# Pairing a minibinder with Rpo4

An exposed strand poses a particular chemical problem. Its backbone needs hydrogen-bond partners in the right register, while the side chains around it mix oily patches with charges that prefer water. A binder has to accommodate all of this with one fold.

Our target, the DNA-directed RNA polymerase subunit Rpo4 from Candidatus Bathyarchaeota, offers such a strand beside a group of helices. All the structures here are models, and every verdict on binding is a prediction drawn from the modeled interface rather than a measurement.

The target sequence: MLVRKRILKIQPVTIPQVKALLESLGEENLDQFQRRSLDYAAKFSKIDAEKAEKLLAELKEMELLDEEEAVQIVNCMPKSIEELRVFLAGGRKIVETAKLESILSLLDKYRKKEED

The starting minibinder, 73 residues long: QISAYLAFYEEDDRQYAFIFIQDGDKIVGVAFFPAEGGELRNPDESEEEIKQIIEEAIEEALQILQEIKRERQ

Backbone model:
Amino acid sequence: MLVRKRILKIQPVTIPQVKALLESLGEENLDQFQRRSLDYAAKFSKIDAEKAEKLLAELKEMELLDEEEAVQIVNCMPKSIEELRVFLAGGRKIVETAKLESILSLLDKYRKKEED
Amino acid sequence: QISAYLAFYEEDDRQYAFIFIQDGDKIVGVAFFPAEGGELRNPDESEEEIKQIIEEAIEEALQILQEIKRERQ
Repeated sequence: MLVRKRILKIQPVTIPQVKALLESLGEENLDQFQRRSLDYAAKFSKIDAEKAEKLLAELKEMELLDEEEAVQIVNCMPKSIEELRVFLAGGRKIVETAKLESILSLLDKYRKKEED
Repeated sequence: QISAYLAFYEEDDRQYAFIFIQDGDKIVGVAFFPAEGGELRNPDESEEEIKQIIEEAIEEALQILQEIKRERQ
């Protein structure tokens, strides 16, 4: 019998989405690997999962970013044009400053305004 | 640079859904969870068997990601 191993599909996901997925299993029901992953996702999440989903959809509609770029931008929530450029093919993709400003404005719409 | 991926992995008619979380070059988290179609890890599998499946799946996923990134250059 030939053993076949293959990835059927691989896709980037946001850290808030990972957090929400693991929470949906019930925190008391998590195995040790799931618990560790939830701890990391909770530590690195910058916006809640609902906002991340909406932001990701809006970023994709702009048609400036591929899926991995959009997901990484949601995960990092960059605050400046310079930071944002890092996610665009490692800085090699040339995008007009006005379009980058539009992306930042969109991020600011979802960015947490935390006083605590 | 934190990244996360959802992967669907098949081995001999068994399907797994798992996530993995990267911090730079390091895998800091991996977890199996319910996939479309109801396939989860085998309920009777030992932790050692699960670790082996995870390690093999991550290695293949990383090779695929490297190939995707190479094509973009």

The binder's first strand pairs with the target's, and its other two strands and its helix cover the neighboring surface. A script chooses the mutations, always in the binder. Each mutant is made from, and compared with, the best design so far, which we call the template.

## Across the binder's sheet

We begin with V30Y/E47N, and the predicted effect is neutral. Y30 keeps valine's backbone hydrogen bond to target S37 and adds packing against target F33. E47 only grazes target Q32, and N47 makes no lasting contact. The extra aromatic contact brings no net advantage in this pair, so we keep the starting template.

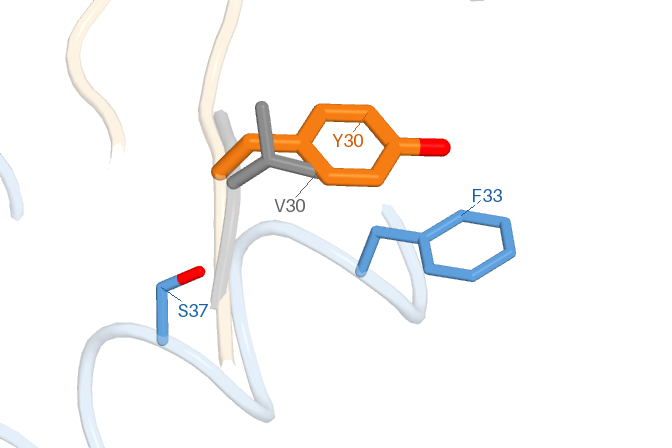
V30Y beside target F33 and S37, with the old side chain in gray, the new one in orange and target residues in blue. Dashes in these pictures mark polar contacts in a single prediction; the text counts only contacts that most of the models share.

F32R/A57G is predicted to diminish binding. The backbone of F32 hydrogen-bonds to target Q34, whereas R32 scarcely reaches it, and G57 gives up alanine's faint contact with target I7. Arginine may shift the strand, or glycine may loosen the binder's helix. We leave both behind.

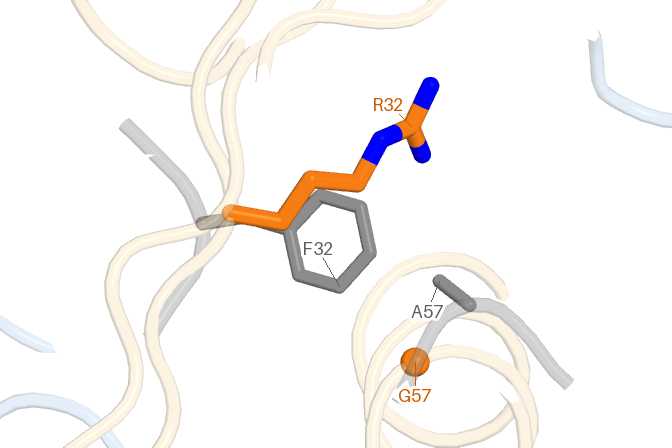
F32R/A57G, with no target residue near enough to be drawn.

Y5F/L6N scores level with the template, which stays. Y5 lies against target I10, P12 and E68 and hydrogen-bonds to E68; F5 retains only the I10 contact. N6 preserves the backbone pairing with target Q11 while the packing moves from Q11 to V13. New contacts elsewhere, including binder I54 against target F33, may offset the losses.

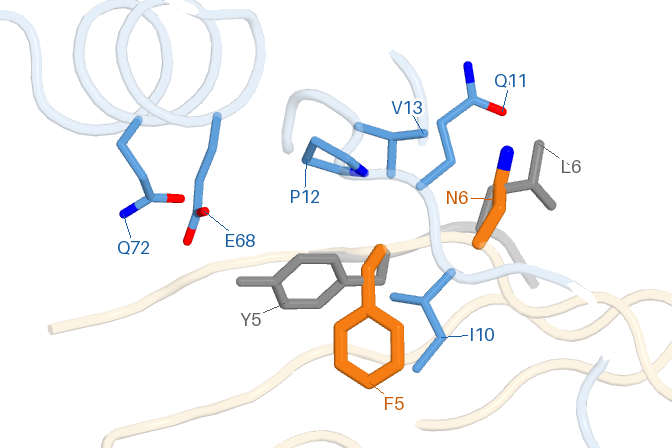
Y5F/L6N among target I10, Q11, P12, V13, E68 and Q72.

With I19E/F20R, the predicted effect is negative. E19 still rests on target V18, as isoleucine does, and adds a hydrogen bond to target S37, but R20 loses phenylalanine's contact with target I10. Placing charges against these nonpolar residues probably costs more than the new bond returns, and the mutant is dropped.

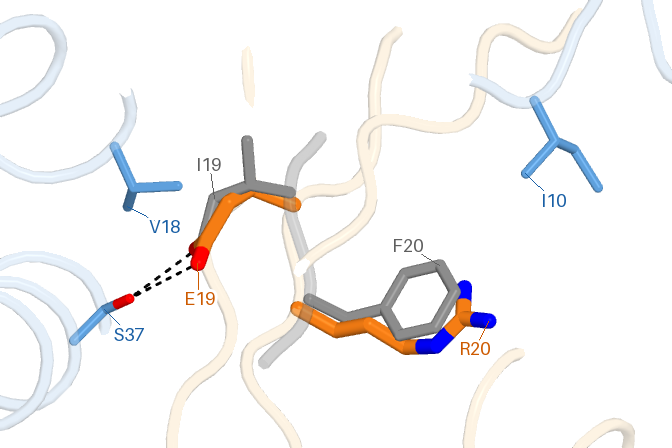
I19E/F20R with target I10, V18 and S37.

A31G/L65R is less likely to bind, by the model, and is also set aside. Removing the methyl group of A31 leaves just a glancing contact with target Q34. R65 trades leucine's packing on target I10 for a salt bridge to target E68. An exposed ion pair may be poor compensation for lost packing, although either mutation could be responsible.

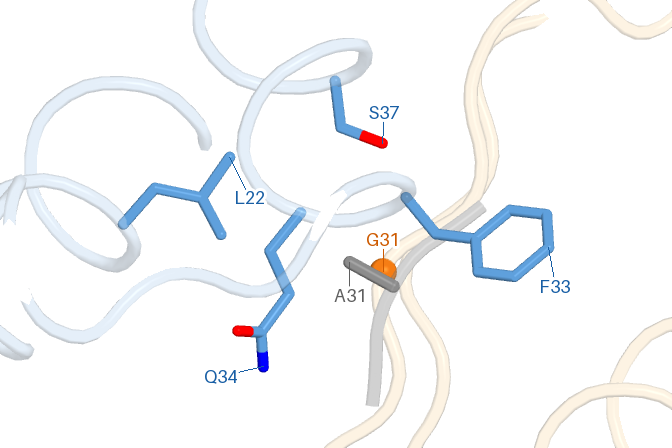
A31G near target L22, F33, Q34 and S37.

For Y9W/V30F, predicted binding is essentially unchanged, and so is the template. W9 keeps tyrosine's contacts with target R6 and I7 but loses K5. F30 behaves like the earlier Y30, reaching target F33 while holding the backbone bond to target S37. Position 30 seems to have room for a ring without needing one.

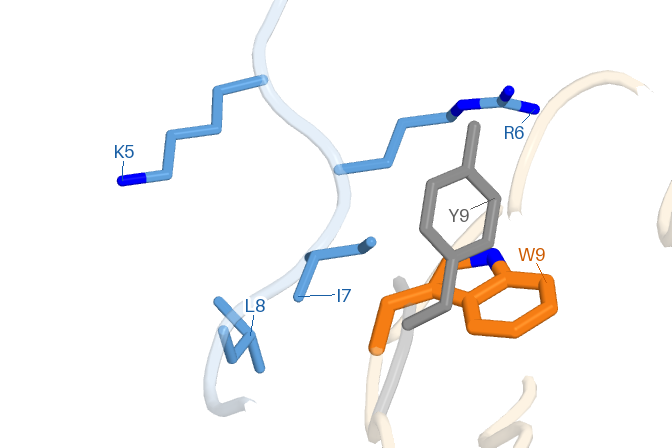
Y9W alongside target K5, R6, I7 and L8.

## The paired strand and the patch around target L21

F8Y/K51A is predicted to boost binding. Y8 maintains the backbone bonds to target L8 and K9, though it loses the packing on K9. A51 contacts target F33 just as lysine does, while binder I19 and L40 now reach target L21. Removing a long, charged side chain beside an aromatic ring may let the surfaces settle together, but neither mutation is tested alone. Both enter the new template.

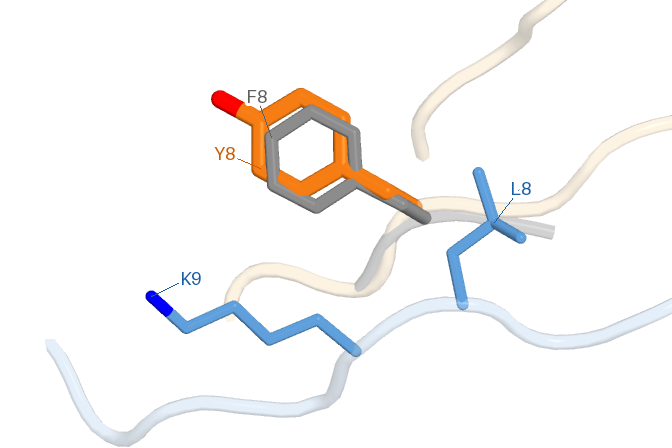
F8Y next to target L8 and K9.

Y5F/Q73I scores below this template and is not kept. F5 still lies on target P12 but loses tyrosine's packing and hydrogen bond with target E68. I73 gives up glutamine's fleeting contact with target R92. The missing hydroxyl is a plausible cause, yet Y5F is tolerated alongside L6N, so its cost may depend on context or the fault may lie with I73.

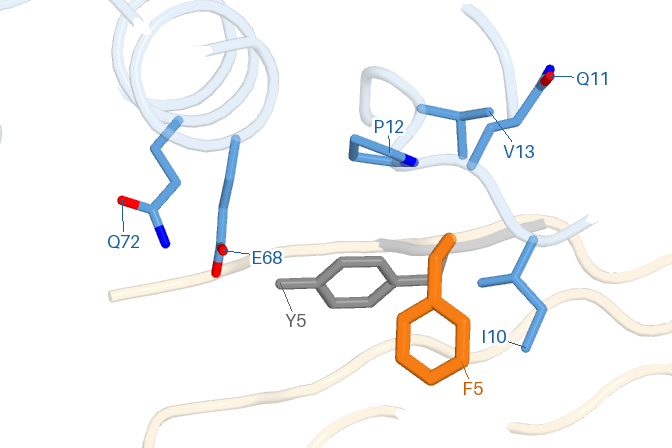
Y5F with target I10, Q11, P12, V13, E68 and Q72.

The predicted effect of L40F/K69Q is negative. F40 packs against target L21, as leucine does, and neither residue at binder position 69 holds a contact with the target. The direct contacts do not explain this result, though a few shift elsewhere. The template stands.

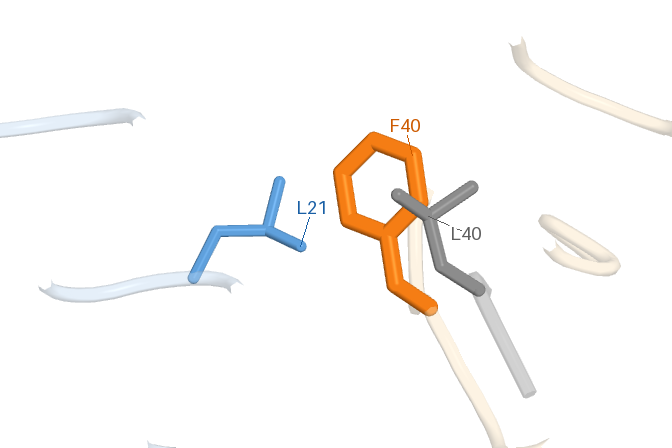
L40F beside target L21.

L40I/N42S, too, is predicted to diminish binding and is discarded. Isoleucine, branched closer to the backbone, hardly reaches target L21, and S42 loses asparagine's light contacts with target L25, N29 and Q34. Together with the preceding mutant, this suggests that leucine's shape suits the loop, although each replacement comes with a second mutation.

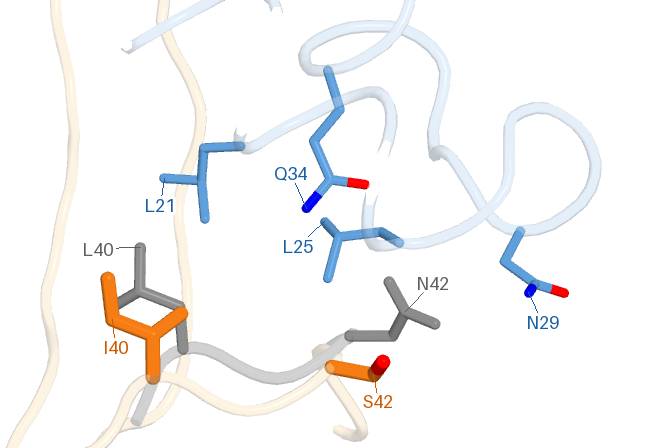
L40I/N42S near target L21, L25, N29 and Q34.

## The target's helices and polar margins

G29A/R72K makes no real difference to predicted binding. Glycine only brushes target S37, while A29 packs against target R36 and S37. K72 loses arginine's salt bridge to target D66 and its packing on target E68, despite carrying the same charge. The gain and loss may cancel, or both may be small. Neither mutation is carried forward.

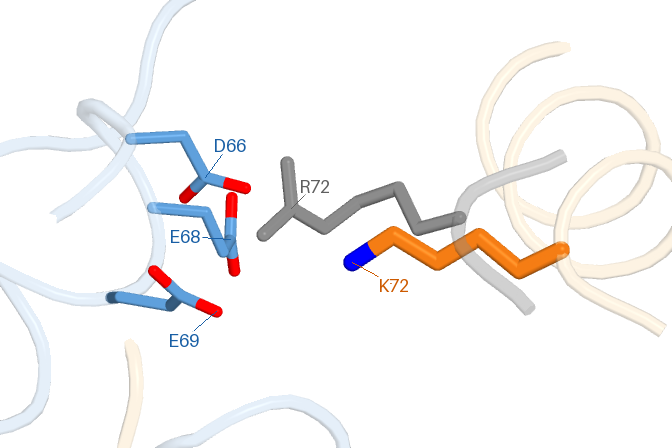
R72K near target D66, E68 and E69.

L6E/E47N is less likely to bind, by the model, so the template holds. E6 retains leucine's backbone pairing with target Q11 and its packing on target V13. In this template, E47 rests on target D31 and hydrogen-bonds to target Q32, backbone included; the shorter N47 only skims Q32 and F33. That could explain why E47N passes earlier, when E47 has little contact to lose. The new charge beside target V13 may also contribute.

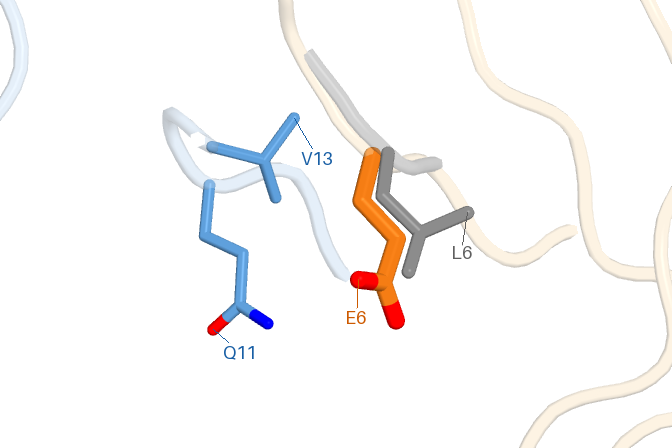
L6E with target Q11 and V13.

F32S/E47M scores below the template and is rejected. S32 preserves the backbone bond to target Q34. M47 packs against target D31 and F33 but cannot reproduce glutamate's hydrogen bonds to target Q32. Those bonds may matter here, or losing the ring at position 32 may unsettle the strand, since neighboring binder F33 also loses contact with target L22 and Q34.

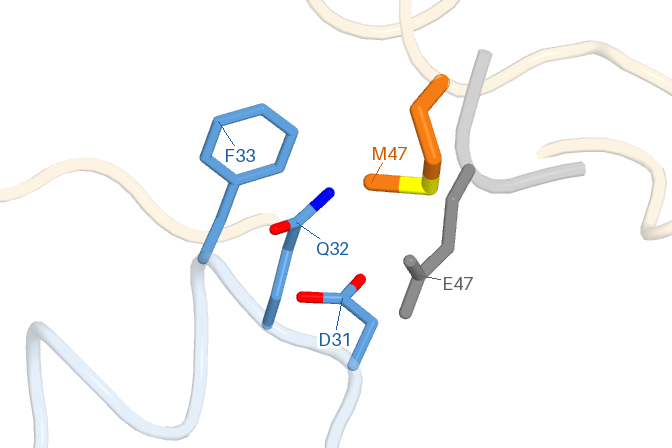
E47M among target D31, Q32 and F33.

For I21T/E56I, the predicted effect is negative. I21 packs against target S37, but the smaller, more polar threonine makes no lasting contact. I56 loses only a marginal contact with target M1. The lost packing at position 21 is the more visible suspect, and we keep neither change.

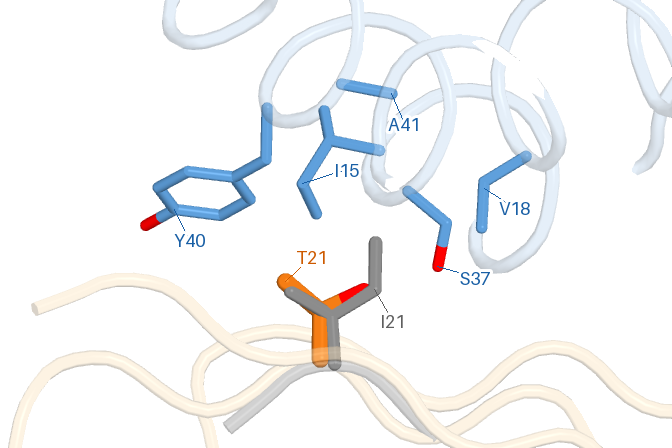
I21T with target I15, V18, S37, Y40 and A41.

I21K/R72Y is predicted to diminish binding sharply. It replaces the isoleucine lying on target S37 and the arginine paired with target D66. The model cannot place this mutant reliably, so we have no new contacts to interpret. Because R72K loses the salt bridge without such a penalty, a buried lysine at 21 or an ill-fitting ring at 72 seems a likelier explanation. The template remains.

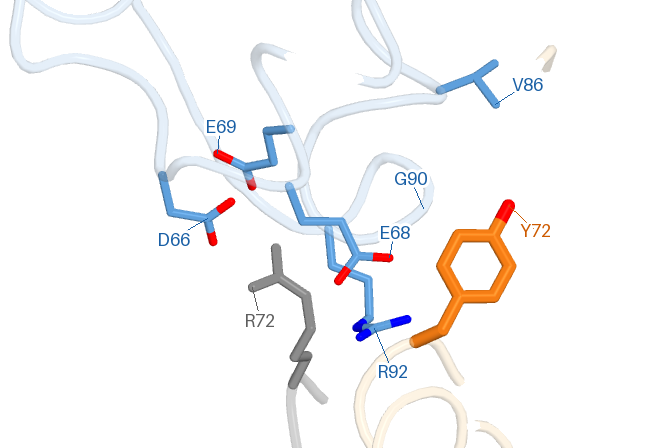
R72Y, with the mutant laid onto the template's pose, near target D66, E68, E69, V86, G90 and R92.

## The surface around target R36 and Y40

G29E/A35V scores above the template and replaces it. Where glycine hardly meets the target, E29 packs along target R36, S37 and Y40 and forms a salt bridge with R36. Binder I2 and I21 also gain contact with target Y40. Position 35 makes no steady contact before or after. Glutamate's reach and charge, which the earlier A29 lacks, are the likely explanation, though V35 could help indirectly.

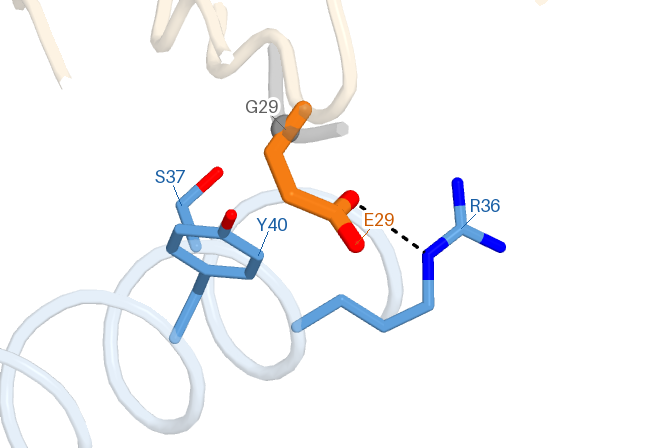
G29E with target R36, S37 and Y40.

I2Q/S3N is more likely to bind, by the model, and both mutations are kept. Q2 preserves isoleucine's packing on target I15, Y40 and F44 but loses a backbone bond to target N75. N3 packs against target Q72 in place of serine's hydrogen bond. These local changes do not readily explain the gain. Elsewhere, binder L6, N42 and E60 pick up packing on target Q11, L25 and I7, respectively, while a few other contacts disappear.

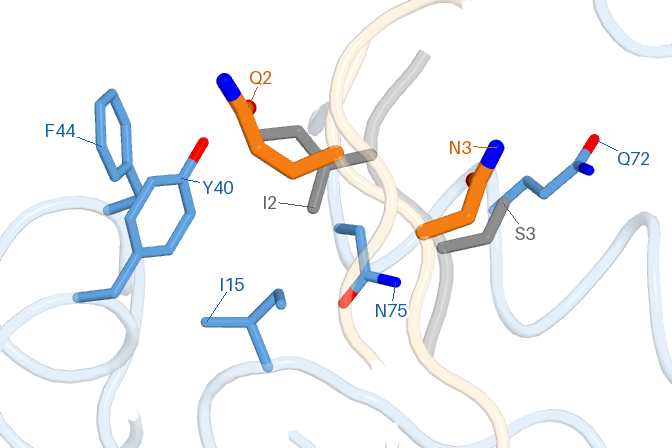
I2Q/S3N among target I15, Y40, F44, Q72 and N75.

## The interface as a whole

That mutant is the best design overall, carrying I2Q/S3N/F8Y/G29E/A35V/K51A. It scores far above the starting design, and the model is confident in its interface.

The final sequence: QQNAYLAYYEEDDRQYAFIFIQDGDKIVEVAFFPVEGGELRNPDESEEEIAQIIEEAIEEALQILQEIKRERQ

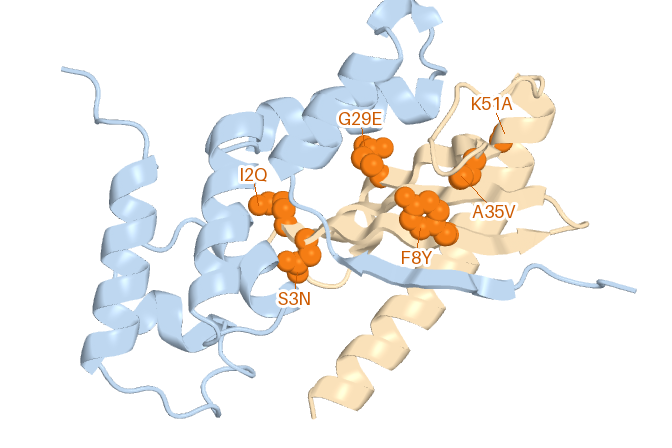
The whole final complex, with the target in pale blue, the binder in pale orange and side chains that differ from the start as orange spheres.

So what does this target want? The predictions favor an intact strand pairing, with the backbone of binder positions 4, 6, 8 and 10 bonded to target V13, Q11, K9, L8 and R6. A further backbone bond links binder F32 to target Q34.

Around that framework, they favor well-fitted nonpolar side chains: binder I19 on target V18, I21 and V28 on target Y40, F33 and L40 around target L21, and I50, A51 and I54 against target F33. At the margins, they favor polar groups with a partner in reach, especially binder E29 against target R36. The best design also retains Y5 bonded to target E68 and R72 paired with target E68 and E69, though these appear more negotiable, and it accommodates amides at positions 2 and 3.

Because the mutations come in pairs, the cautions are inferences. The predictions argue against charged or small polar residues at binder positions 19 to 21, glycine in place of A31 or A57, and replacing F32 or L40. They give no reason to add bulk at position 30, and they favor a new salt bridge when it accompanies packing rather than displacing it.